Mutating a nanobody against a stage 0 sporulation protein A homolog

A phenylalanine, flanked by leucines in the helical part of the site, was the most distinctive residue on this target, a stage 0 sporulation protein A homolog from Eubacteriales. Nearby lay a pair of glutamates and a loop running lysine, proline, glycine, threonine. The binder was a 118-residue nanobody. All structures and binding outcomes described here came from computation, and none was measured.

Target sequence: MLTIGICDDRPLPRQLLEAFIHLYEEEKDLLFDIHQFGSGEELLEEVNQRGMIFDLLFLDNSMKKLTGLETAKQIRQSASMSVCSIVFVTSADDHDQFRQVQPLHVVCKPGTKEIMDVILERVLVKKGLWSA

Starting nanobody: QVQLVESGGGLVQAGGSLRLSCAASGSVSSISVMGWYRQAPGKQRDFLAVISSRGSTYYADSVKGRFTISRDNAKNTAYLQMNSLKVEDTAVYYCAAYTDASTFEPYWGQGTQVTVSS

Residues are numbered sequentially along each chain, not by an antibody scheme. At the start, the target's phenylalanine, F20, touched the binder's V33, Y98 and T103. The nanobody's framework lay against target P11, L12, Q15, L16 and A19. Among its binding loops, CDR2 reached target H22, L23 and E27, while CDR3 ran along the loop around G111. Every mutation below was made in the binder.

The first mutant combined R54K, S56F and Y58F in CDR2 with S102R in CDR3, and computed binding went up. K54 kept the salt bridge to target E27 without arginine's close approach to the like-charged K113. Where serine had only grazed the target, F56 packed on E26 and E27, whose side-chain carbons can support a ring despite their charged tips. F58 still rested on target H22 but gave up tyrosine's hydrogen bond, and R102 packed on target P110. No single mutation could be credited, and all four were carried forward in the best design so far.

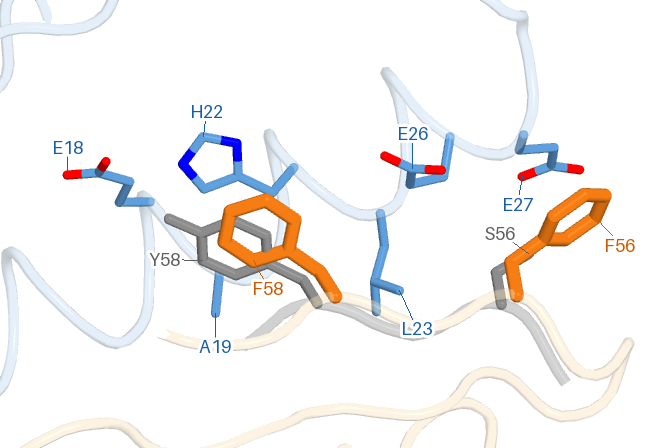
Y58F and S56F near target H22, L23, E26 and E27, with old side chains in gray, new ones in orange and target residues in blue. Dashes in these pictures mark polar contacts in a single prediction; a bond that most other predictions lack is treated as absent in the text.

F104L, in CDR3, made a better predicted binder. Phenylalanine had reached target L17, V89, V107, P110, G111 and M116. Leucine let go of the two valines but kept the rest, including a backbone hydrogen bond to P110, while binder D100 and T103 gained packing on target K113. The smaller hydrophobic side chain may have let the loop settle more comfortably. L104 joined the best design so far.

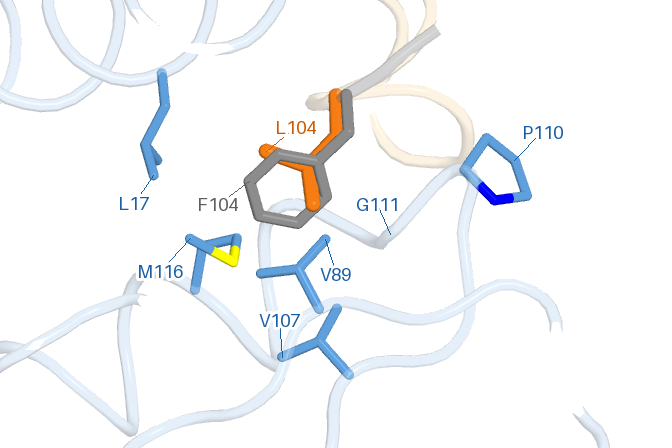
F104L among target L17, V89, V107, P110, G111 and M116.

With F56D, the modelled interaction got much weaker. Aspartate packed on target E26 alone, where the ring had covered E27 too. The lost coverage probably mattered, and a negative charge beside two glutamates may have added to the cost.

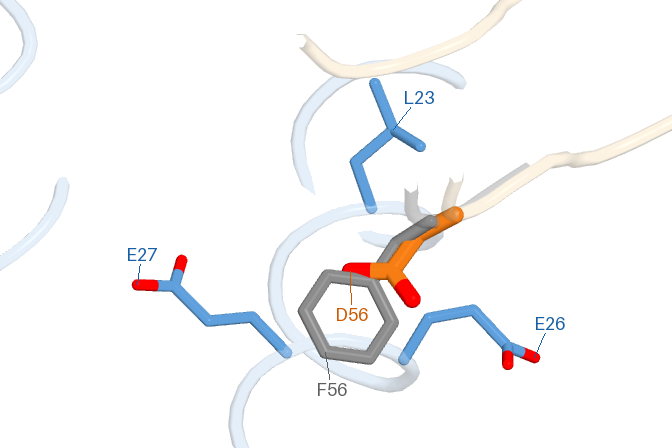
F56D beside target L23, E26 and E27.

F56P, T57I, F58R and L104F together made the modelled interface deteriorate sharply. The complex could not be placed with confidence, so there were no new contacts to interpret. Both CDR2 rings, which had rested on target H22, E26 and E27, were gone, and the leucine had reverted, but the blame could not be apportioned.

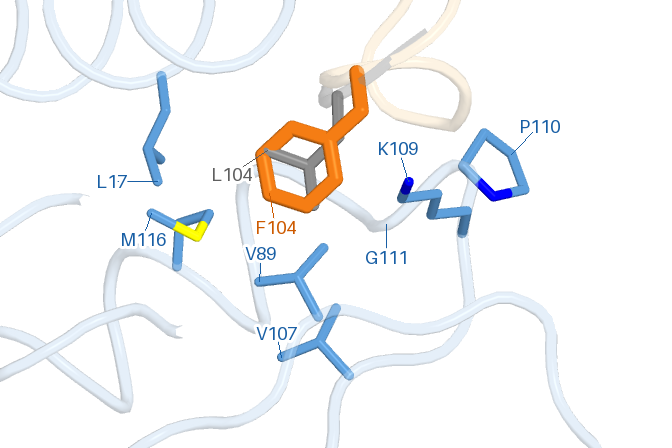
L104F with target L17, V89, V107, P110 and M116.

F56A was predicted to destabilize the complex greatly. Alanine still touched target E26 and E27, but binder K54 lost its salt bridge to E27, and a new hydrogen bond from binder S52 to that glutamate did not compensate. Since alanine is uncharged, repulsion could not be the whole story at position 56. The broad face of the ring itself seemed to matter.

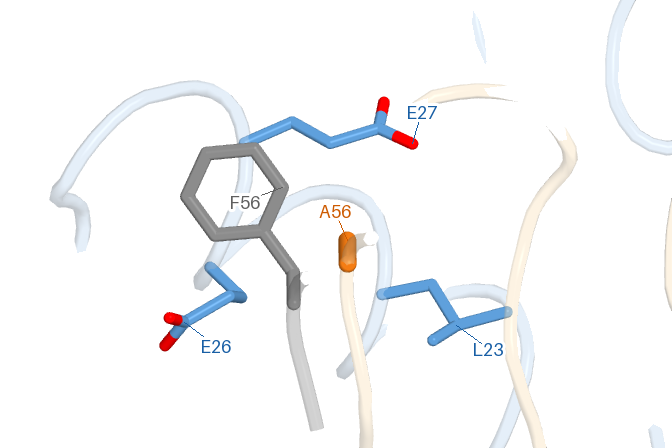
F56A beside target L23, E26 and E27.

A mutant carrying F58D, R102H, L104R and P106A was a far poorer predicted binder. The nanobody shifted on the target. D58 hydrogen-bonded to target H22, but H102 made no lasting contact and A106 no longer packed on L16. R104 left leucine's hydrophobic partners for a salt bridge with target D93 and contact with C108. The new polar interactions apparently could not replace the packing, though the mutations' separate effects were unresolved.

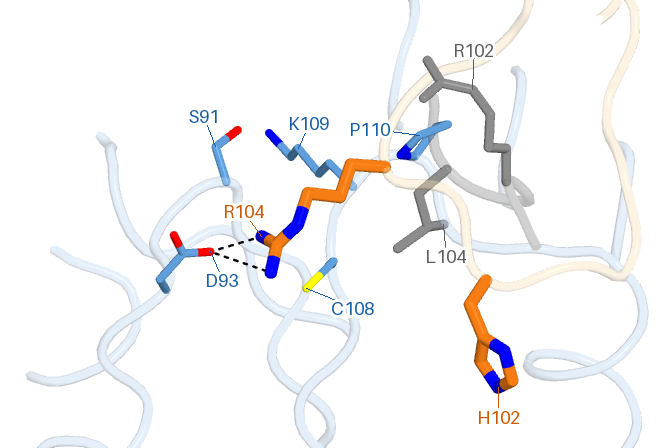
L104R and R102H near target D93, C108, K109 and P110, with the old binder laid onto the new pose.

Computed binding fell steeply with F58N. Phenylalanine had packed on target H22, whereas asparagine packed on and hydrogen-bonded to Q15 in a shifted pose. Binder V33 lost target L23, and the framework's Y37 lost L16. A ring against the histidine may therefore have helped hold the whole nanobody in position.

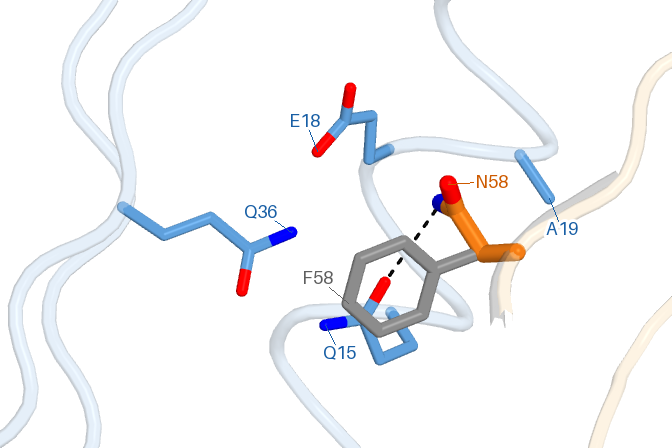
F58N near target Q15, E18 and A19, with the old binder laid onto the new pose.

F58Y, T103I, L104I and E105Y together left the modelled interaction about as strong as before. Y58 kept a ring on target H22 and restored the hydrogen bond. I103 added packing on target F20 but lost threonine's backbone bond to P110, and I104 held on to P110 and G111 while losing L17 and M116. Y105 packed on target K109 and P110, as glutamate had, and added hydrogen bonds to R10 and K109. Gains and losses may have cancelled, and the best design so far stayed unchanged.

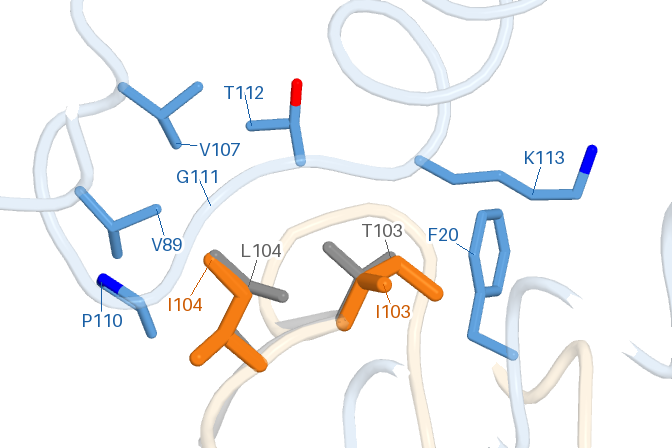
L104I and T103I near target F20, P110, G111, T112 and K113.

Combining F56S, D100F, A101Y and T103E sent computed binding far down. No reliable pose emerged, leaving the cause uncertain. The mutant removed the ring from target E26 and E27 and replaced two CDR3 residues whose backbones had bonded to P110, G111 and K113. It also put a bulky tyrosine where alanine had only brushed the target loop.

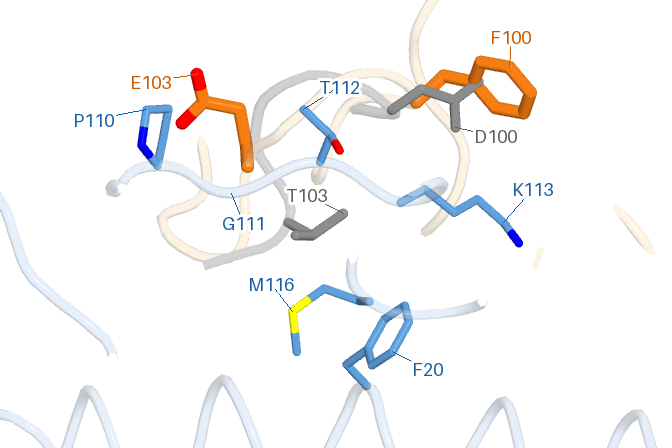
T103E and D100F near target F20, T112 and K113, with the mutant laid onto the earlier design's pose.

T103S made the modelled interface deteriorate markedly. Serine kept the backbone bond to target G111 and both touched and hydrogen-bonded to T112, but it lost the bond to P110 and the packing on K113. Binder D100 also stopped packing on K113. Serine lacks only threonine's methyl group, and isoleucine had been tolerated in a combined mutant, so a side chain branched next to the backbone probably helped brace this loop.

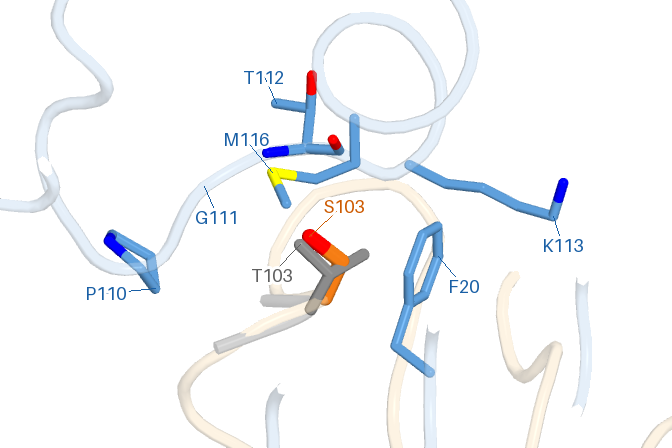
T103S beside target P110, G111, T112 and K113.

D100N gave a much poorer predicted binder. Aspartate had packed on target K113 and formed a backbone hydrogen bond with it, while asparagine merely skimmed T112 and E114. The disturbance spread to binder L104, which lost target L17 and its bond to P110. The two side chains are nearly the same shape, so aspartate's charge or hydrogen-bonding pattern may have steadied CDR3 near the lysine, although no salt bridge was seen.

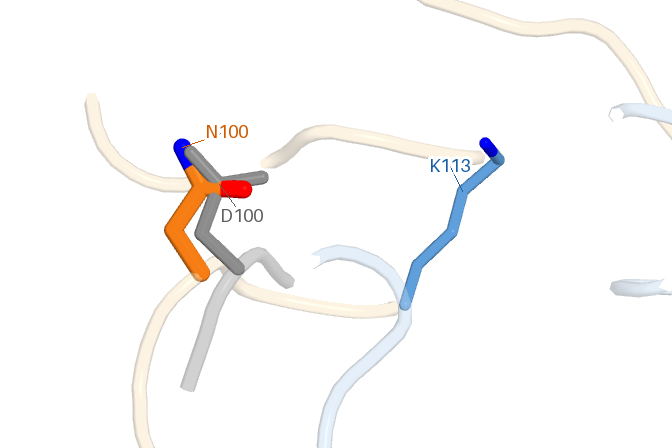
D100N beside target K113.

S32M, F58Y, D100A and L104S were together predicted to destabilize the complex severely. M32, in CDR1, hardly reached the target, much like the serine before it, and Y58 kept its ring on target H22. In CDR3, A100 lost target K113, S104 lost leucine's hydrophobic contacts, and binder R102 and T103 lost contacts with P110. The CDR3 mutations were the likelier cause, though this mutant did not isolate them.

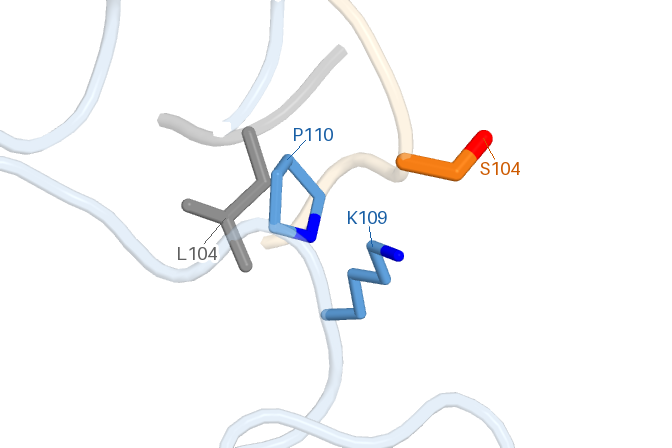
L104S near target K109 and P110, with the old binder laid onto the new pose.

With L104Q, computed binding dropped a long way. Glutamine kept only a faint touch on target P110, giving up L17, G111, M116 and the backbone hydrogen bond, and binder E105 lost target K109. Glutamine is close to leucine in size, so its polar amide was probably unsuited to this hydrophobic patch. Arginine and serine had also left the patch in their mutants.

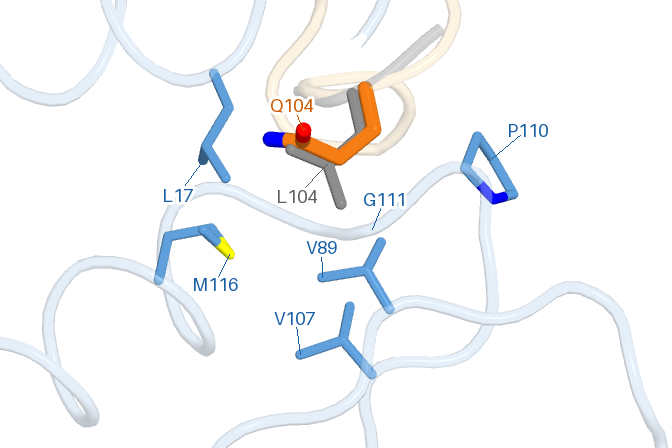
L104Q with target L17, V89, V107, P110 and M116.

The modelled interaction became far weaker with T57I, F58N, D100E and E105W. The predicted pose was too uncertain to yield contacts. F58N had already been costly alone and might have sufficed, so little could be learned about T57I, the longer acid at position 100, or tryptophan in place of the glutamate against target K109 and P110.

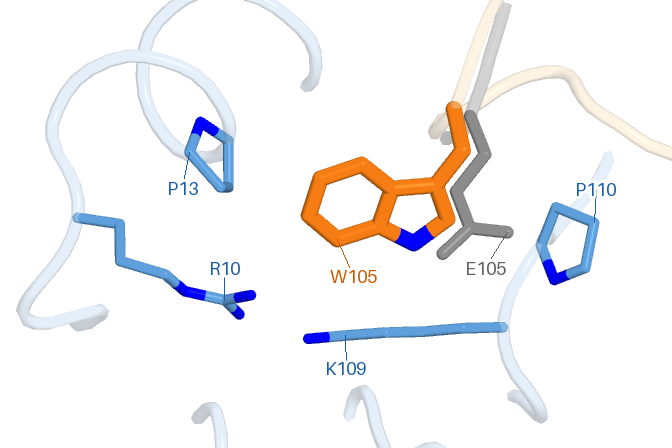
E105W near target R10, P13, K109 and P110.

F56Q was predicted to destabilize the complex substantially. Glutamine packed on target E26 and E27, as phenylalanine had, and even added a hydrogen bond to the backbone of E26. As with alanine, however, binder K54 lost its salt bridge to E27. Touching the same residues was not enough, perhaps because the ring also supported the neighbouring charge pair.

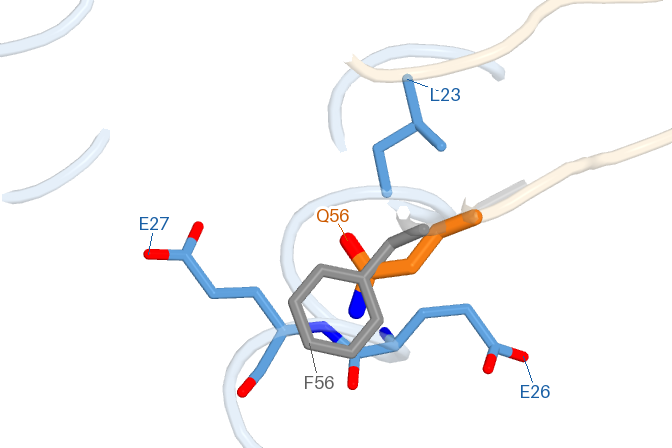
F56Q beside target L23, E26 and E27.

After P106I, the modelled interface deteriorated considerably. Proline had packed on target L16, but isoleucine lay against P110 instead, and binder D100 lost both its packing and its backbone bond with target K113. Proline restricts the backbone, so it probably helped set the shape of CDR3 in a way that hydrophobic bulk could not.

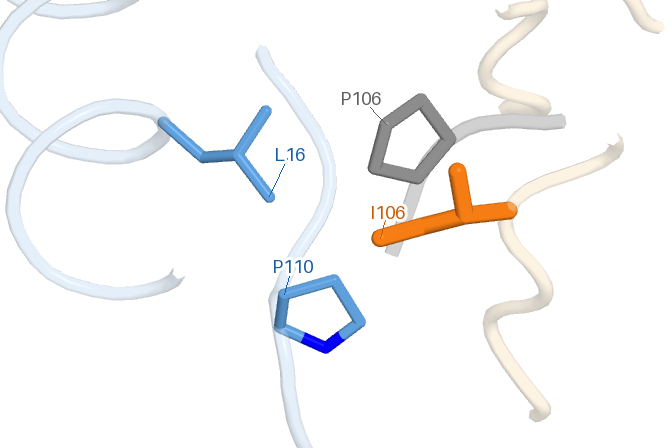
P106I with target L16 and P110.

The best design overall carried R54K, S56F, Y58F, S102R and F104L. It was a far better predicted binder than the starting nanobody, and its interface was modelled with confidence.

Final nanobody: QVQLVESGGGLVQAGGSLRLSCAASGSVSSISVMGWYRQAPGKQRDFLAVISSKGFTFYADSVKGRFTISRDNAKNTAYLQMNSLKVEDTAVYYCAAYTDARTLEPYWGQGTQVTVSS

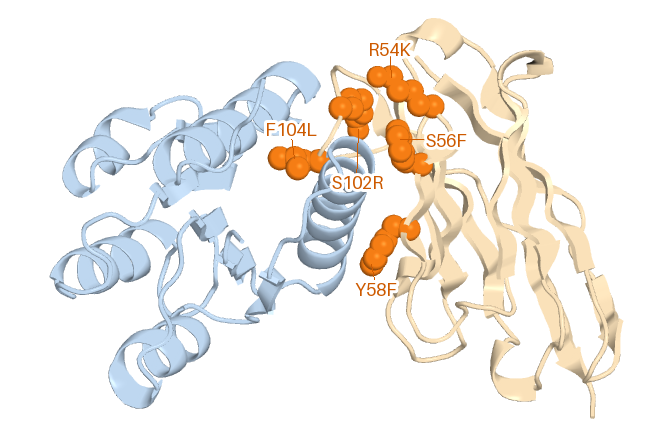
The whole final complex, with the target in pale blue, the binder in pale orange and side chains that differ from the start as orange spheres.

Against this target, the predictions favored a binder that gripped both the helical surface and the neighbouring loop. On the helical side, they favored phenylalanine at binder position 56 over target E26 and E27, and an aromatic ring at 58 against H22, with no evident need for a hydroxyl. Binder K54 paired with target E27, while the framework covered L12, Q15, L16 and A19. On the loop side, they favored a hydrophobic residue at binder position 104, with leucine preferred to phenylalanine against target L17 and M116. They also favored aspartate at 100, a branched residue such as threonine at 103 and proline at 106, in a CDR3 that made backbone hydrogen bonds to target P110, G111 and K113.

The predictions argued against small or polar replacements for the CDR2 rings, polar side chains at 104, and even the conservative-looking D100N and T103S. Extra contact with the conspicuous target F20 was no guide, since it appeared in several much poorer predicted binders. What the predictions favored instead was keeping the CDR2 rings in place and CDR3 seated along the target's loop.